Scientist: The target is a PKD domain-containing protein from an Acidobacteriota bacterium: MTSLALVLFLAAESAKPKVELKVNPQFAMLGVGPRASATVHFRLSIKDGGDENYYCPRIEWEWEDHTIATEESDCPAFESAQKEDHERTWNKSHQFWEPGNHVIKVKVYKGSKLIRTLDGKVEVSGEATPGRFRER

The starting nanobody, numbered sequentially, is: QVQLVETGGGLVQPGGSLKLSCAASGSLSDFRQVGWYRQAPGKQRELVATMNDEEPFYSEDSVKGRFTISRDNAKNTVYLQMNSLKPEDTAVYYCNAFLRGPGGPGYWGQGTQVTVSS

Colleague: All structures and binding outcomes here are computed predictions, not measurements.

Scientist: The first candidate is R32P/N52R. Binder Arg32, in CDR1, lies against target Phe27 and forms a salt bridge with Glu123. Asn52, in CDR2, hydrogen-bonds to target Gln26. How does it compare with its parent, the starting design?

Colleague: It is predicted to bind far more weakly, with no reliable pose. Proline removes a charge and constrains the backbone, while arginine may crowd Gln26. Either could be responsible.

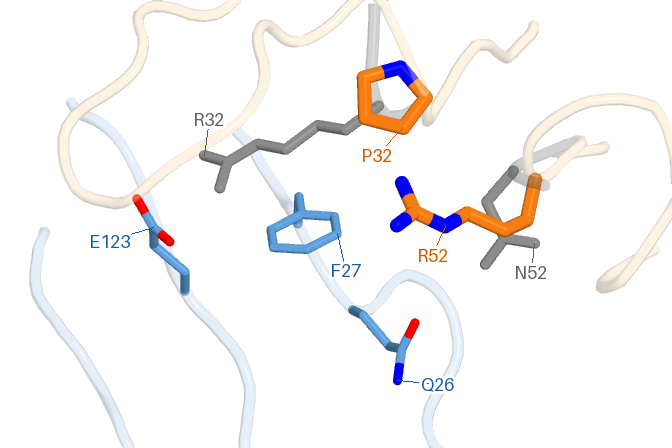
R32P/N52R on the parent's pose near target Gln26, Phe27 and Glu123, with old side chains gray, new ones orange and target residues blue. In every panel, a dashed line is a polar contact in that particular model; the text goes by what most predictions agree on, which may be fewer bonds.

Scientist: Would R32Y/F57L/F98R be an improvement? Besides Arg32, it replaces CDR2's Phe57, which touches target Asn24 and His41, and CDR3's Phe98, which covers target Phe27, Ala28 and Met29.

Colleague: No, a large predicted setback. The placement is uncertain. A charge on that hydrophobic patch could be costly, but no swap is isolated.

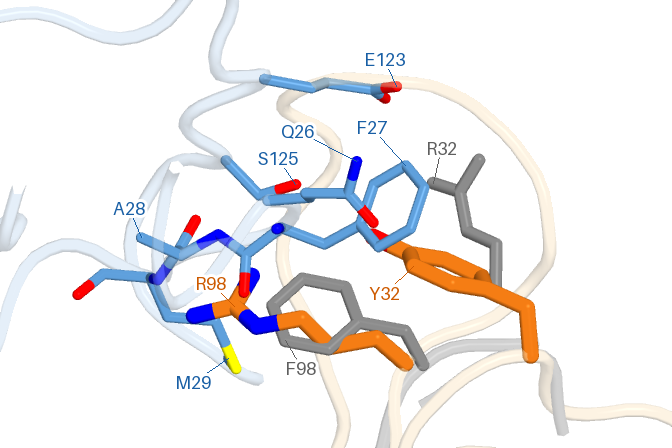
F98R and R32Y on the parent's pose, near target Gln26, Phe27, Ala28, Met29, Glu123 and Ser125.

Scientist: Should I worry about F57N/G104N? Phe57 meets target Asn24 and His41, and CDR3's Gly104 grazes target Glu123.

Colleague: No, it should enhance binding, and it becomes the parent. Asn57 has no lasting contact, but Asn104 rests against Phe27 and hydrogen-bonds to Glu123, a plausible source of the gain. The pose shifts: binder Glu54 and Glu60 hydrogen-bond to target Gln26 and His41 respectively, and binder Tyr58 meets Asn24.

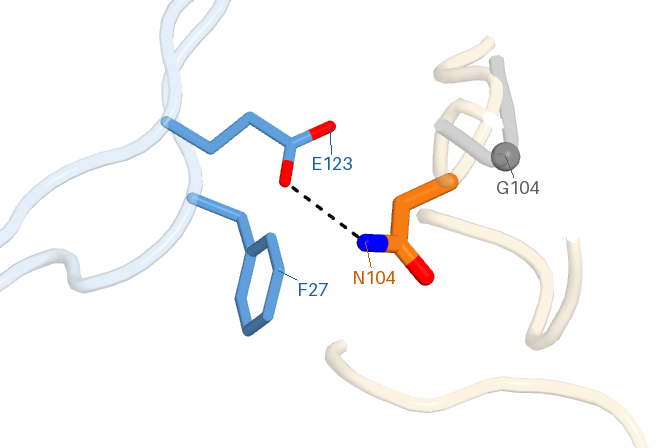
G104N beside target Phe27 and Glu123.

Scientist: Tell me if N57Y/F98M/N104G compromises binding. Asn57 is free, Phe98 covers target Phe27 through Met29, and Asn104 engages target Phe27 and Glu123.

Colleague: Yes, severely, in the prediction. Tyr57 reaches target Asn24 and Gly104's backbone bonds to target Ser125, but Met98 keeps only Phe27. The binder moves and loses its hydrogen bonds to Gln26. Arg32 regains its starting salt bridge, which apparently cannot compensate.

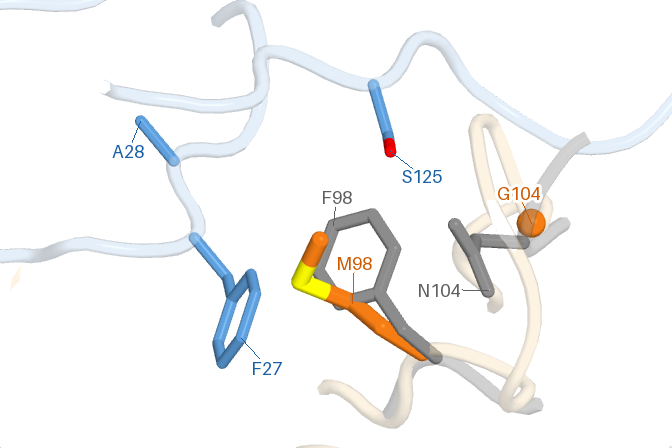
F98M and N104G near target Phe27, Ala28 and Ser125, with the parent laid onto the new pose.

Scientist: Can F98L alone be regarded as beneficial? It replaces the ring against target Phe27, Ala28 and Met29.

Colleague: No, it is predicted to be strongly detrimental, and no dependable pose emerges. Leucine is hydrophobic too, so this patch probably needs the broad, flat ring.

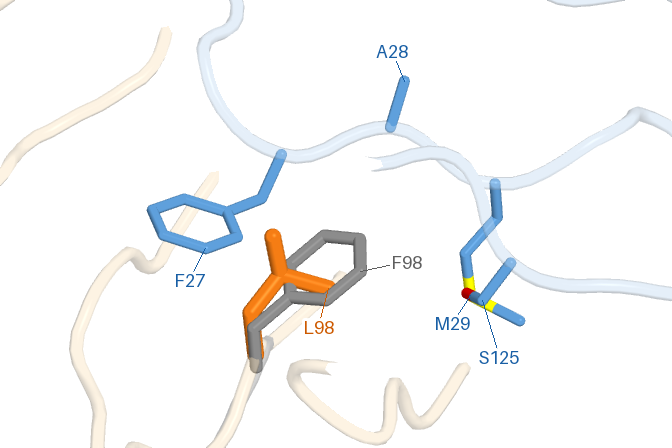
F98L on the parent's pose, near target Phe27, Ala28, Met29 and Ser125.

Scientist: How does R32Q compare with the parent, where Arg32 lies against target Phe27?

Colleague: Modelled binding is far weaker, and the pose is unresolved. Arginine's length and positive charge may suit an aromatic ring with acidic Glu123 nearby.

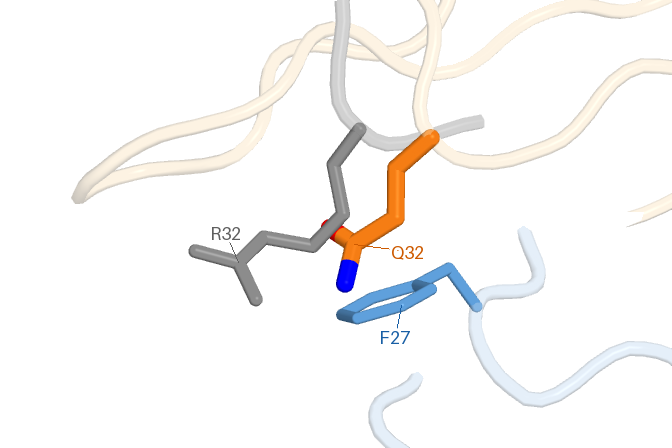
R32Q beside target Phe27.

Scientist: Would R32M/N52H improve on the parent? Arg32 touches target Phe27, and Asn52 bonds to target Gln26.

Colleague: No, it's a predicted setback. Both replacements keep those contacts, but the pose shifts. Binder Glu54 loses Gln26, and Tyr58 displaces Glu60 at target His41. Those lost hydrogen bonds may explain it.

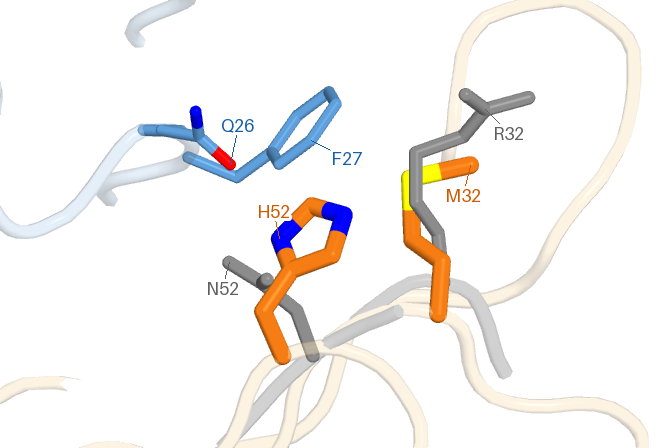
N52H and R32M beside target Gln26 and Phe27.

Scientist: I'm worried N52S/E54N/G106A might wreck binding. Should I be? Asn52 and Glu54 bond to target Gln26, and CDR3's Gly106 brushes target Met29.

Colleague: Yes, binding is predicted to worsen greatly. With no trustworthy pose, I can only suspect that shortening both side chains leaves Gln26 out of reach.

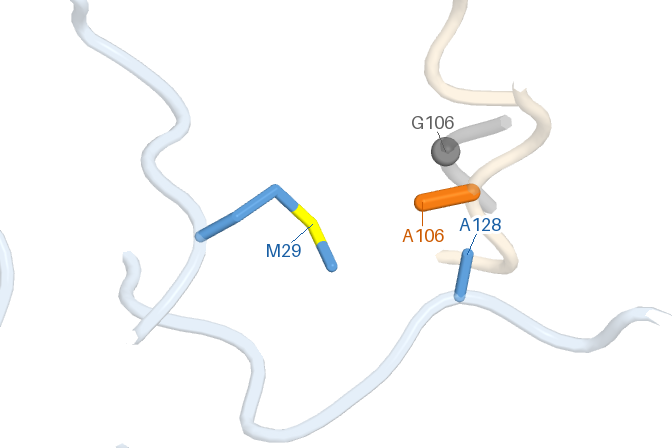
G106A near target Met29 and Ala128.

Scientist: Does Q33M compromise binding? Gln33, in CDR1, touches target Phe27 and hydrogen-bonds to the backbone of Gln26 and Phe27.

Colleague: Yes, badly, according to the model. Methionine still touches Phe27 but cannot replace the amide's bonds. Binder Asn52, Glu54 and Glu60 lose their hydrogen bonds too, suggesting that Gln33 positions the wider interface.

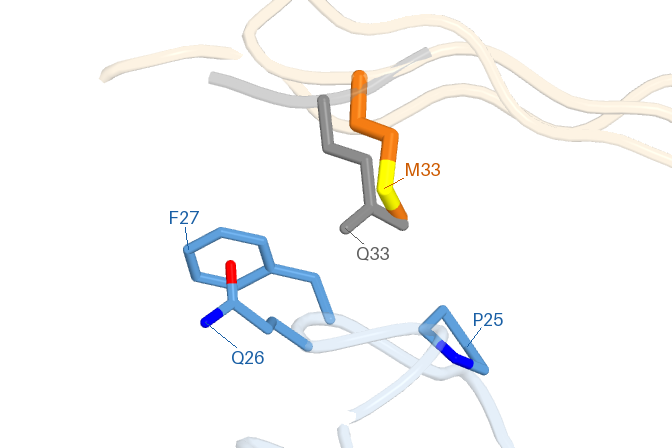
Q33M beside target Pro25, Gln26 and Phe27.

Scientist: Is G106I/Y107F beneficial? Both CDR3 residues only skim target Met29.

Colleague: No, it is computed to be very detrimental, with no convincing pose. Branched isoleucine might strain the loop, or the tyrosine hydroxyl might matter, but the contacts don't explain it.

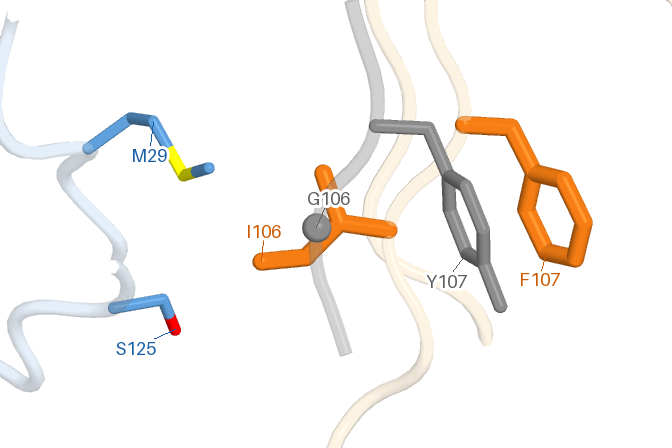
G106I/Y107F near target Met29 and Ser125.

Scientist: Describe how N104Q binds relative to the parent, whose Asn104 touches target Phe27 and bonds to Glu123.

Colleague: More weakly, in the prediction. Gln104 only grazes Glu123, and the pose shifts. Binder Arg32 regains its salt bridge, while Glu54 and Glu60 lose their hydrogen bonds. The extra methylene probably misplaces the amide.

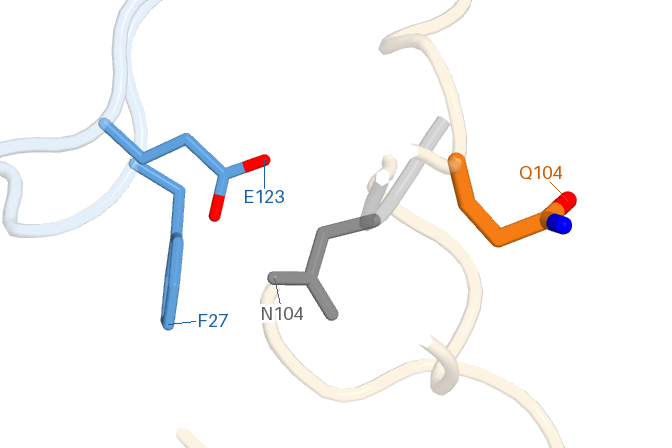
N104Q beside target Phe27 and Glu123.

Scientist: Would N52P/G106T be an upgrade? Asn52 bonds to target Gln26, and Gly106 hardly reaches target Met29.

Colleague: No, it's a predicted lateral change, so the parent stays. In a shifted pose, Thr106 meets Met29, as does framework Tyr37, which also bonds to its backbone. Binder Pro52, Gln33 and Glu54 make no hydrogen bonds to Gln26. The gains and losses may cancel.

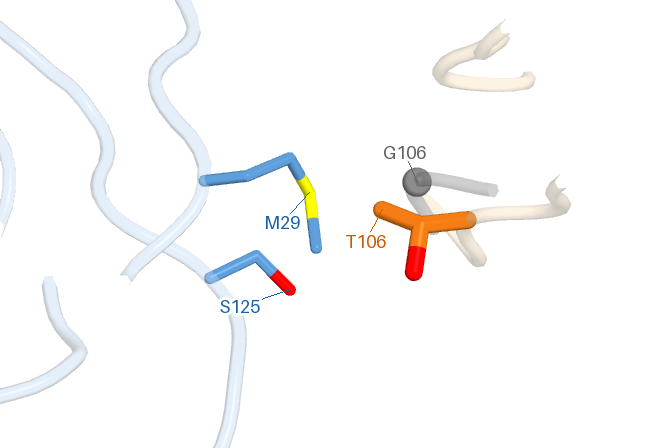
G106T near target Met29 and Ser125.

Scientist: Should N57F/Y58F/G106Y worry me? Asn57 is free, Tyr58 touches target Asn24, and Gly106 brushes target Met29.

Colleague: No, it should enhance binding, and it is the new parent. Tyr106 lies against target Met29 and Ser125, and Phe57 meets Asn24 and His41 while Phe58 disengages. As the pose shifts, binder Tyr37 engages Met29 and Phe98 reaches Ser125, though Gln33 and Glu54 lose their bonds to Gln26, and Glu60 its bond to His41. Enclosing hydrophobic Met29 may outweigh those losses.

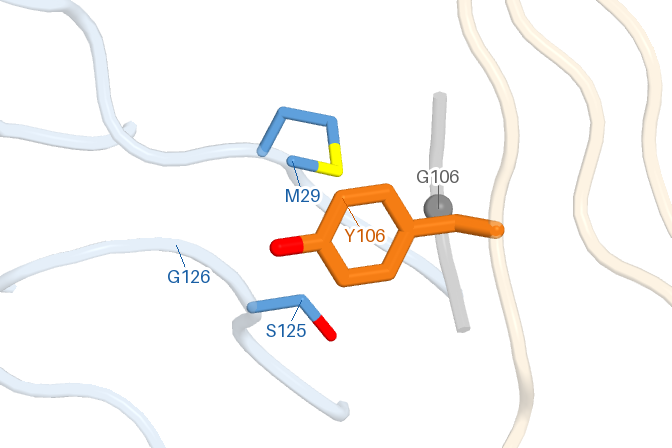
G106Y beside target Met29, Ser125 and Gly126.

Scientist: Tell me if N104G/Y106G compromises binding. Asn104 holds target Phe27 and Glu123, and Tyr106 covers target Met29 and Ser125.

Colleague: Yes, predicted binding falls sharply. The glycines make only glancing contacts, binder Tyr37 loses Met29, and Phe98 trades Ser125 for Ala28. The two side chains seem important as a pair, though their shares are unclear.

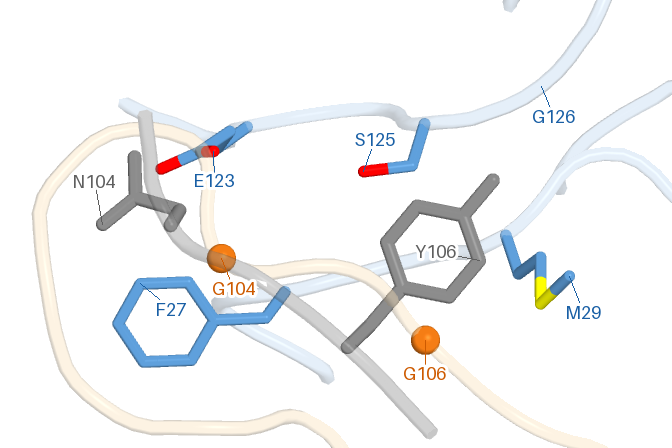
Y106G/N104G near target Phe27, Met29, Glu123, Ser125 and Gly126.

Scientist: Can F57A be regarded as beneficial? Phe57 rests against target Asn24 and His41.

Colleague: Yes, it is predicted to help, and it is kept. Ala57 makes no stable contact, but binder Glu55 and Phe58 now reach Asn24, and Glu54 meets Gln26. Removing the ring probably lets its neighbors settle closer.

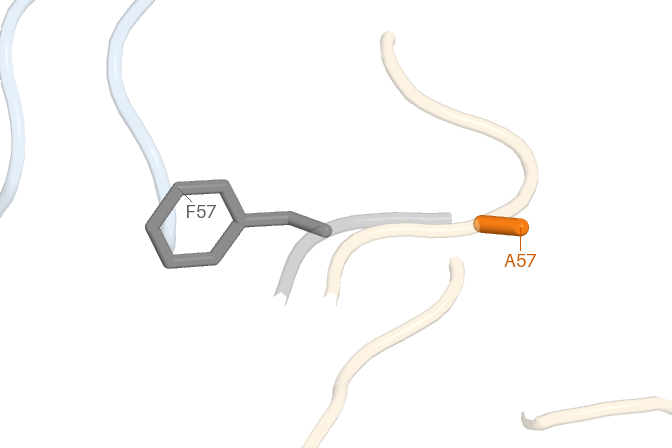
F57A with the parent laid onto the new pose, and no target residue close enough to draw.

Scientist: Which design is best overall?

Colleague: That one, carrying F57A/Y58F/G104N/G106Y. Its predicted binding is far better than the start's, with moderate confidence in the interface: QVQLVETGGGLVQPGGSLKLSCAASGSLSDFRQVGWYRQAPGKQRELVATMNDEEPAFSEDSVKGRFTISRDNAKNTVYLQMNSLKPEDTAVYYCNAFLRGPGNPYYWGQGTQVTVSS

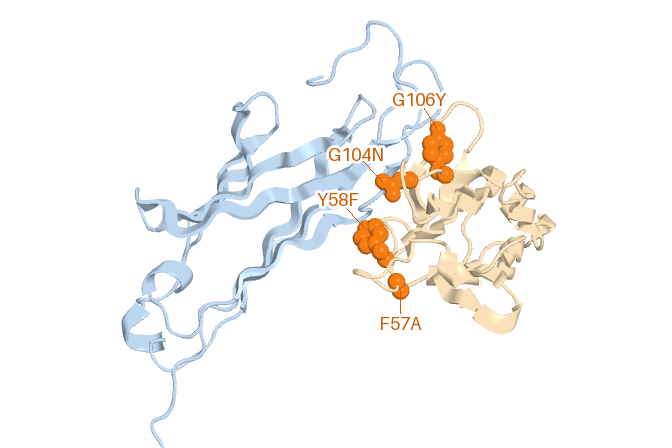
The final complex, with the target pale blue, the binder pale orange and changed side chains as orange spheres.

Scientist: So what does this target want from a binder?

Colleague: The predictions favor covering target Phe27 and Met29. Around Phe27, that means binder Arg32, an aromatic ring at 98, Gln33's amide bonding to the backbone, and a short amide at 104 that also reaches Glu123. Around Met29, it means the aromatic Tyr37, Phe98, Trp108 and probably Tyr106.

At the polar edge, they favor a small residue at binder position 57. In the final model, binder Phe58 lies against target Asn24 and His41, Glu55 pairs with Lys22, and Glu60 bonds to His41.

They argue against leucine at 98, methionine at 33, glutamine at 32 or 104, and returning both 104 and 106 to glycine. Restoring Arg32's salt bridge at the expense of other contacts is not expected to pay.